# Mutating a minibinder against a RelE/ParE family toxin

The target is a type II toxin-antitoxin system RelE/ParE family toxin.

Target sequence: MKREIIAYKGYFKEFFENLDAGTQDKILYVLMLLQTQDRIPLKFMRLIEEGLYELRIEYQSNIYRIFFCFDEGRIVILFNGFQKKTEKTPKKEIDKAKILRKEYYGSKNK

Starting binder: NPFGGGGEESAEERAYKRARIKELKKERSKLRPKLLALLIKHKKSKSPKEKKKLRKAIFKVLEKYFEVNAEILALQ

A model of the two together, with the target as the first chain:
């Protein structure tokens, strides 16, 4: 067991519940890898900026991204996700993830 | 004022916080393997109805872990 996984409020759940069962299966498989694997293959995650990452999920030619950060080096904090329908990641979704990360760390410092 | 003034934490408050943190850490330690067990069951299941039930349980664990961890950090 390598990492702990939490979902910040309801953002990840809202995204996840609107997906087909096959995509849901794939996402949960990747979460299991996050929890169990010492190293995560780069095809499943990318750094967006310092302290902000995306999970990279592909299923049946559909592309999904789920934003997250690390806390205490090994706690994965899941934020928002979206289906990538264009070549560019929407700035709106990145900005939302930055706000959520700031909220998470802000509540921690109180 | 060590007894009624604002600002400074009493020895009793520190003891309460330490006991509460210990309880919360015990609860947290149960959630991590529970999540893994649910993820494994979900991967192995061939029943859409069972998978739907497992997904609900998985989200309860994810949300509970966040709540417990947030409370620990707030008490520290």
């Amino acid at each position: 067991m390598k990492r702990e996984i939490i979902a910040y409020k309801g953002y990840f759940k809202e995204f996840f519940e609107n997906l087909d069962a096959g995509t849901q299966d794939k996402i949960l498989y990747v979460l299991m890898l996050l929890q169990t694997q010492d190293r995560i293959p780069l095809k499943f995650m990318r750094l967006i900026e310092e302290g902000l990452y995306e999970l990279r999920i592909e299923y049946q030619s559909n592309i999904y991204r789920i934003f997250f950060c690390f806390d205490e080096g090994r706690i994965v904090i899941l934020f928002n996700g979206f289906q990538k329908k264009t070549e560019k990641t929407p700035k709106k979704e990145i900005d939302k993830a930055k706000i959520l990360r700031k909220e998470y760390y802000g509540s921690k410092n109180k | 004022n060590p007894f009624g003034g604002g600002g400074e934490e009493s020895a009793e408050e520190r003891a309460y916080k330490r006991a509460r943190i210990k309880e919360l850490k015990k609860e947290r330690s149960k959630l991590r393997p529970k999540l893994l067990a649910l993820l494994i069951k979900h991967k192995k299941s061939k029943s859409p109805k069972e998978k739907k039930k497992l997904r609900k349980a998985i989200f309860k664990v994810l949300e509970k872990y966040f709540e417990v961890n947030a409370e620990i950090l707030a008490l520290q």

All structures and mutation effects described here are computational predictions, not measurements.

Design 1. Problem: Does R55Q make this binder stickier to the target? Solution: No, it is predicted to be far less sticky. Arg55, on the binder's second helix, forms a salt bridge with target Asp25, hydrogen-bonds to Gln24 and lies against Phe16 and Leu28. With shorter, uncharged glutamine, the binder finds no reliable placement. The starting sequence remains the template, the best design so far, on which each new one is built.

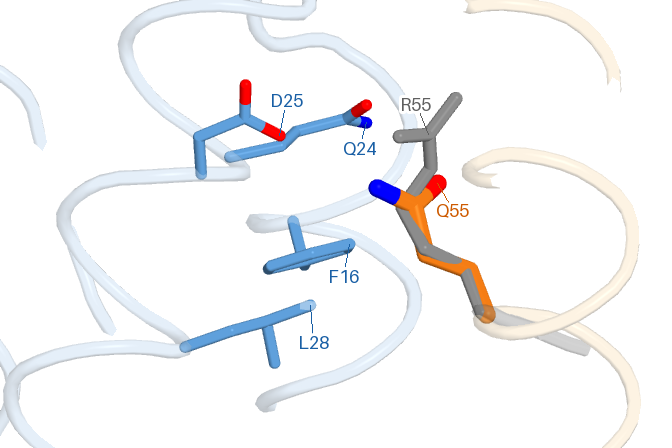
R55Q overlaid on the template's pose, with the old side chain gray, the new one orange and target Phe16, Gln24, Asp25 and Leu28 blue. In every panel, a dashed line is a polar contact in that particular model; only those that persist from model to model count as bonds in the text.

Design 2. Problem: Does R55A/L73R make this a better binder? Solution: No, a much worse one is predicted. Alanine cannot form the salt bridge to target Asp25, and binder position 73 gains a positive charge where leucine touched target Lys108. Either could hurt, but the complex is too uncertain to show new contacts.

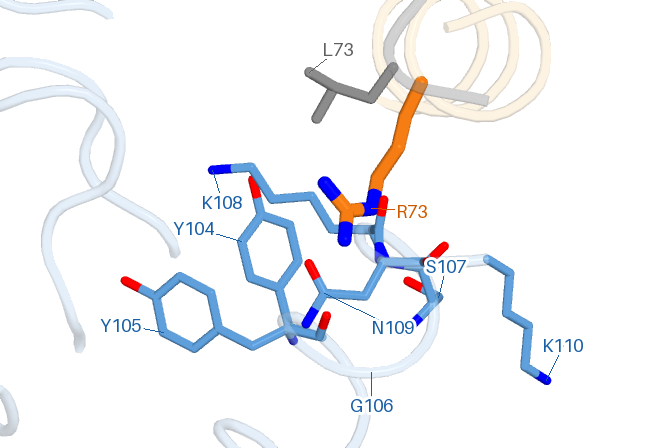
L73R overlaid on the template's pose, beside target residues Tyr104 to Lys110.

Design 3. Problem: Is binding enhanced by the N1G/L35E variant? Solution: Yes, predicted binding is enhanced. On the binder's first helix, Glu35 hydrogen-bonds to target Gln35, which leucine only rested against. The binder shifts, bringing its Arg28 against target Glu4 and its Glu63 against target Lys13, while its Arg32 loses a backbone hydrogen bond with Gln35. Binder position 1 makes no lasting contact either way, so L35E is the likelier cause, though it is not tested alone. Both mutations enter the template.

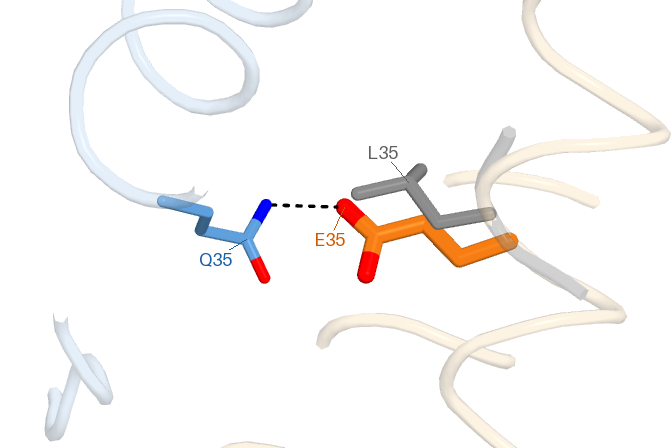
L35E beside target Gln35, with the old binder overlaid on the new pose.

Design 4. Problem: Does F66M improve binding to the target? Solution: Yes, modelled binding improves. On the binder's second helix, Phe66 touches target Ile5, Ile6, Ala7 and Phe12. Methionine gives up Phe12 but stays against the strand from Ile5 to Ala7, where a flexible nonpolar chain may fit more easily than a rigid ring. Met66 joins the template.

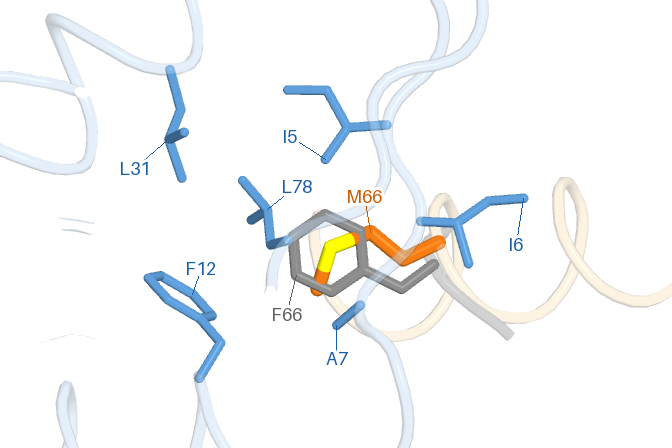
F66M among target Ile5, Ile6, Ala7 and Phe12.

Design 5. Problem: What is the effect of G1N/M66N on binding? Solution: Very unfavourable: predicted binding suffers badly. Binder Asn66 hydrogen-bonds to the backbone of target Ala7 but loses methionine's contact with Ile5 and Ile6, and the pose shifts. Binder position 1 still has no stable partner, so lost nonpolar packing is a plausible explanation.

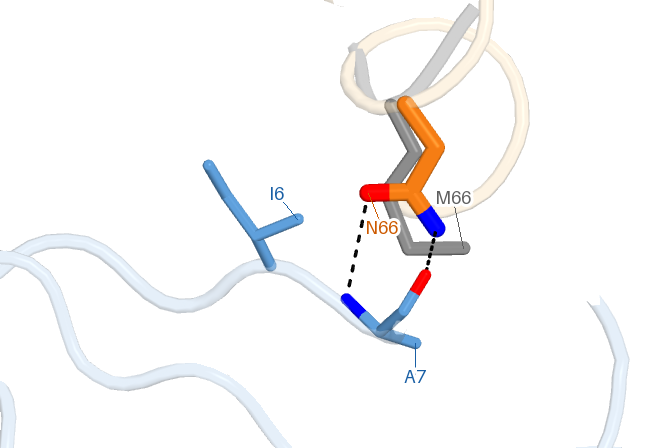
M66N near target Ile6 and Ala7, with the old binder overlaid on the new pose.

Design 6. Problem: Does L62F/E63W make this binder stickier? Solution: No, it is computed to be much less sticky. Binder Leu62 only grazes the target, whereas Phe62 presses against target Ile5 and Leu31. Binder Trp63 touches target Ala7 and Lys13 but sacrifices glutamate's salt bridge to that lysine. The lost charge pair or crowding by the rings could be responsible.

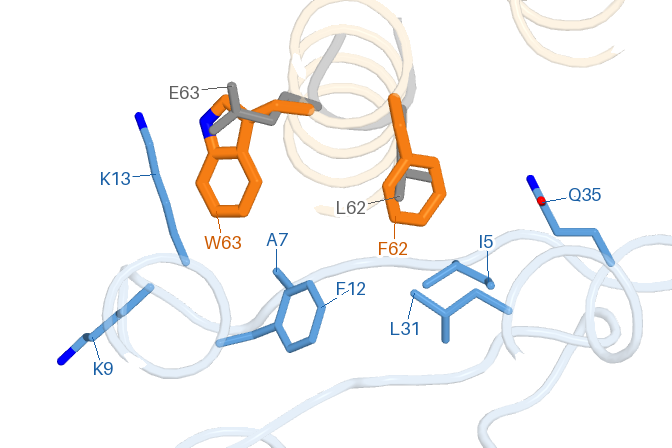
L62F/E63W with target Ile5, Ala7, Lys13 and Leu31.

Design 7. Problem: Does L39W/L62T make this a better binder? Solution: No, a worse one, by prediction. On the binder's first helix, Leu39 touches target Met32, and tryptophan also reaches Leu28 and Tyr29. Binder Thr62, like leucine, makes only glancing contact. Binder Phe59 slips off target Phe12, suggesting that one or both mutations disturb the fit nearby.

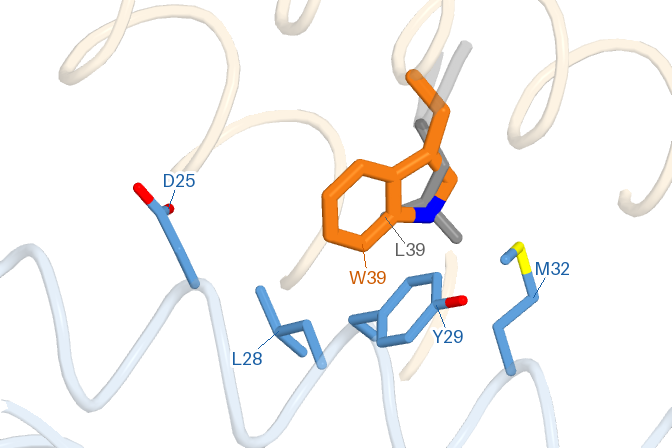
L39W with target Asp25, Leu28, Tyr29 and Met32.

Design 8. Problem: Is binding enhanced by the R32Y/E35V/L73N variant? Solution: No, predicted binding is greatly diminished. Binder Tyr32 rests against target Gln35 but loses arginine's salt bridge to Glu4. Binder Val35 cannot keep the hydrogen bond to Gln35, and position 73 leaves target Ile6 and Ile75 for Lys108. Any of these losses could matter.

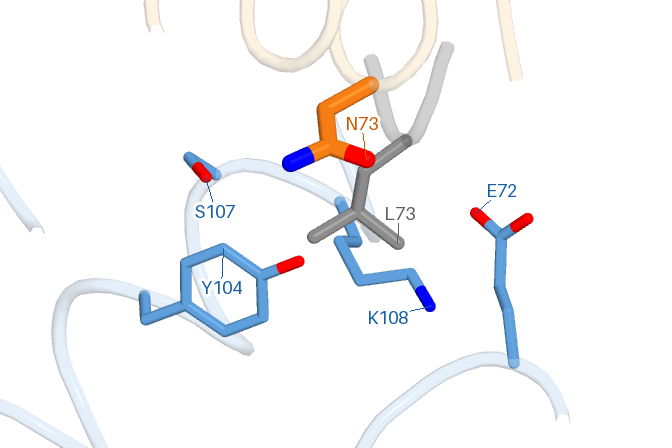
L73N near target Tyr104 and Lys108, with the old binder overlaid on the new pose.

Design 9. Problem: Does L39M/N69Y improve binding? Solution: No, it makes modelled binding far worse. Binder Met39 keeps target Met32 and adds Leu28. On the second helix, binder Tyr69 spreads over target Glu4, Ile6 and Ile75 but loses asparagine's hydrogen bond to the Ile5 backbone. That bond is a suspect, although this pair cannot settle the cause.

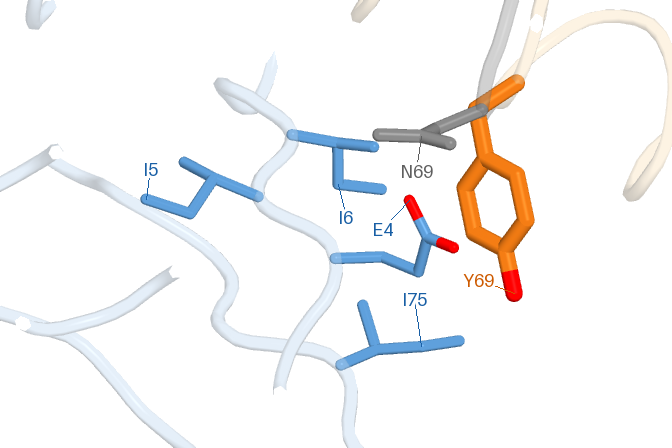
N69Y with target Glu4, Ile5, Ile6 and Ile75.

Design 10. Problem: How does F59Y/A70S affect binding? Solution: The effect is neutral: predicted binding is about unaltered. Binder Phe59 lies against target Phe12, Lys13 and Phe16, while tyrosine settles against Phe16 and Glu17. Binder Ser70 touches target Ile6 just as alanine does. Keeping one side chain aromatic and the other small may be enough. The template stays as it is.

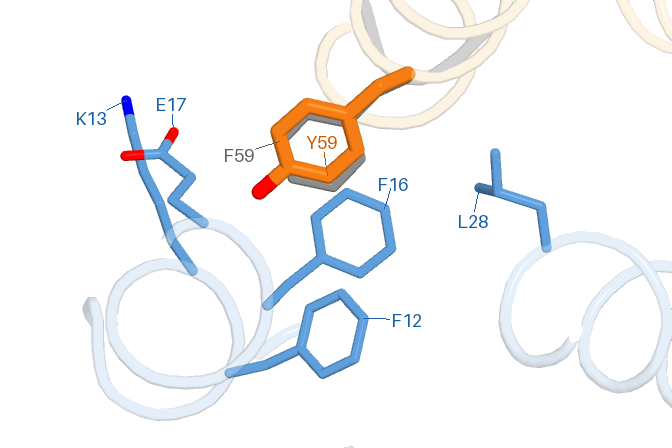
F59Y with target Phe12, Lys13, Phe16 and Glu17.

Design 11. Problem: Does E13Q make this binder stickier? Solution: No, it is expected to be about equally sticky. Neither glutamate nor glutamine at binder position 13 keeps in touch with the target, which probably explains why the charge matters little. The mutation is not kept.

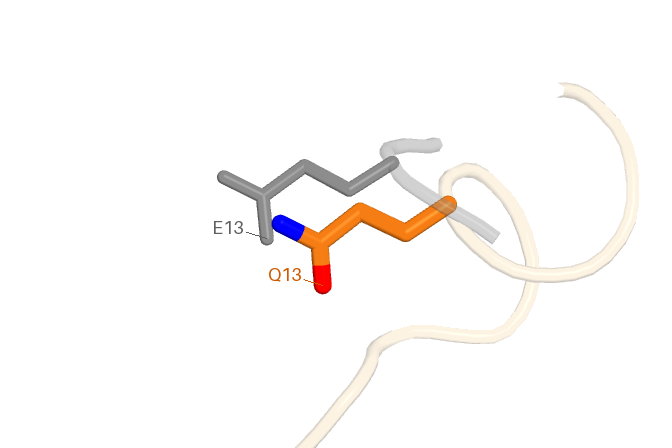
E13Q, with no target residue near enough to draw.

Design 12. Problem: Does N69Y alone make this a better binder? Solution: No, a far worse one is predicted, so this mutation could account for design 9. The hydrogen bond to the backbone of target Ile5 disappears again, and binder Ala70 and Leu73 both lose target Ile6. The ring touches more of the target, but apparently cannot replace a small amide matched to an exposed strand backbone.

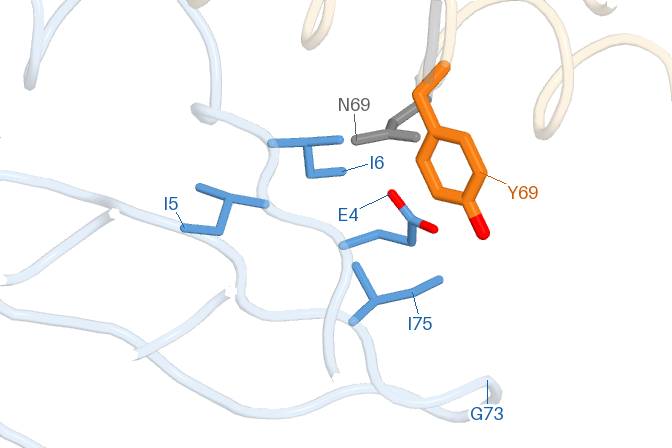
N69Y beside target Glu4, Ile5, Ile6, Gly73 and Ile75.

Design 13. Problem: Is binding enhanced by the F59S variant? Solution: No, computed binding is sharply diminished. Binder Phe59 covers target Phe12, Lys13 and Phe16, whereas serine merely brushes Phe16 and Leu28. Since tyrosine is tolerated in design 10, this aromatic patch on the target helix seems to need a large partner.

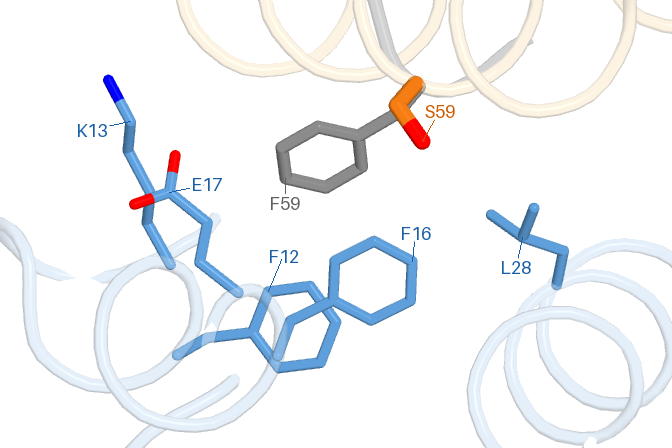
F59S with target Phe12, Lys13, Phe16 and Leu28.

Design 14. Problem: Does L36Q/I58A improve binding? Solution: No, the prediction is roughly neutral. Binder Gln36 preserves leucine's contact with target Met32, while binder Ala58 scarcely reaches target Leu28, which isoleucine sits against. Neither branched side chain appears essential, and the template is unchanged.

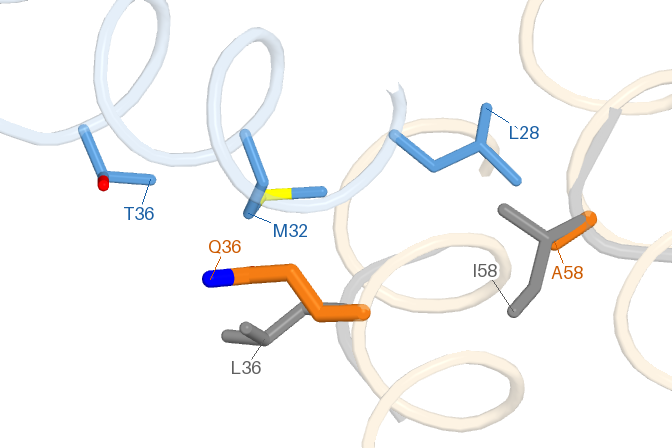
L36Q/I58A with target Leu28, Met32 and Thr36.

Design 15. Problem: What effect does I58A have by itself? Solution: A neutral one: modelled binding stays about the same. Binder Ala58 loses the contact with target Leu28 at no clear cost, suggesting that a residue can sit in the interface while contributing little. The template keeps Ile58.

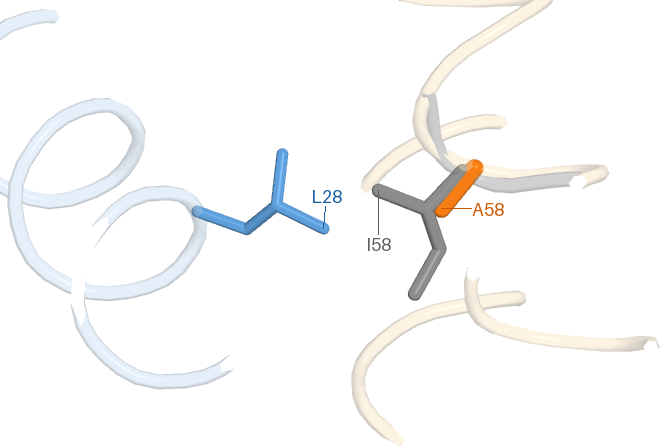
I58A beside target Leu28.

Design 16. Problem: Does L39K make this binder stickier? Solution: No, it is predicted to be far less sticky. Binder Leu39 rests on target Met32, but lysine only skims Leu28 and Met32, and binder His42 loses its packing against target Asp25. A charged group is probably costly beside this nonpolar patch.

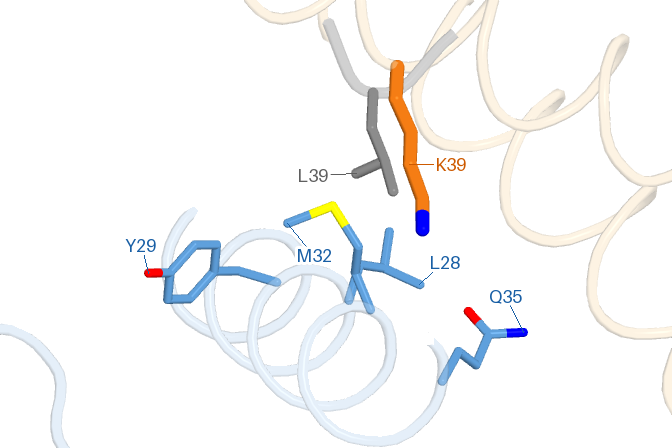
L39K with target Leu28, Tyr29, Met32 and Gln35.

Design 17. Problem: Does E35L/L39F/Y65I make this a better binder? Solution: Yes, it is predicted to. Binder Phe39 spans target Leu28 as well as Met32. Binder Leu35 keeps Met32 but gives up the hydrogen bond to target Gln35, and binder Ile65 loses tyrosine's hydrogen bond to target Glu4 without finding a new partner. Broader nonpolar contact may outweigh those losses, though no single mutation can take the credit. All three enter the template.

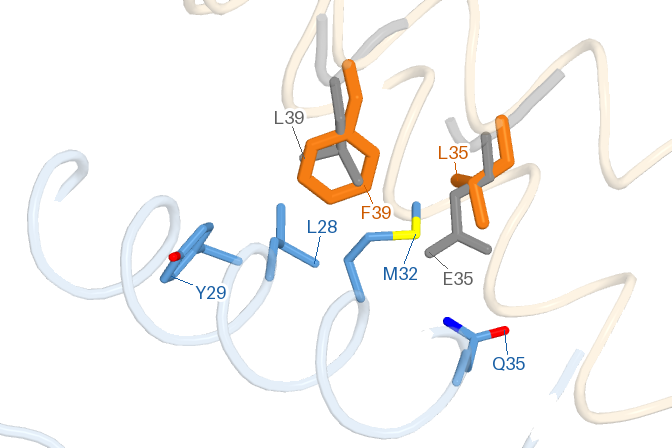
E35L/L39F with target Leu28, Tyr29, Met32 and Gln35.

Design 17 is the best overall, with a confidently modelled interface and far better predicted binding than the start. Position 35 is back to leucine, so the net change is N1G/L39F/Y65I/F66M.

Final binder: GPFGGGGEESAEERAYKRARIKELKKERSKLRPKLLALFIKHKKSKSPKEKKKLRKAIFKVLEKIMEVNAEILALQ

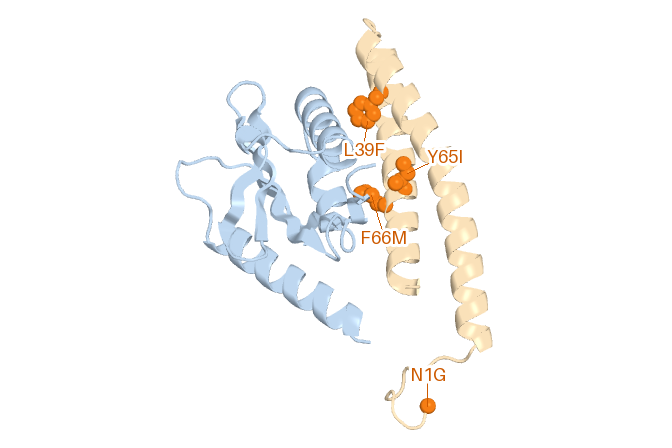
The final complex, with the target pale blue, the binder pale orange and side chains that differ from the start as orange spheres.

What does this target want from a binder? The predictions favour nonpolar side chains on its nonpolar patches: phenylalanine or leucine at binder position 39 near target Leu28 and Met32, an aromatic ring at 59 against target Phe16, and methionine at 66 along the target's Ile5 to Ala7 strand. They also favour two polar anchors, binder Arg55 paired with target Asp25 and binder Asn69 bonded to the backbone of target Ile5.

Combined mutations suggest, less firmly, keeping binder Arg32 and Glu63 for their salt bridges, along with leucines at 62 and 73. Binder positions 13, 36, 58 and 70 tolerate the changes tried. The predictions argue against shortening and neutralising Arg55, putting lysine at 39, placing small polar residues at 59 or probably 66, and trading the hydrogen bond at 69 for bulk.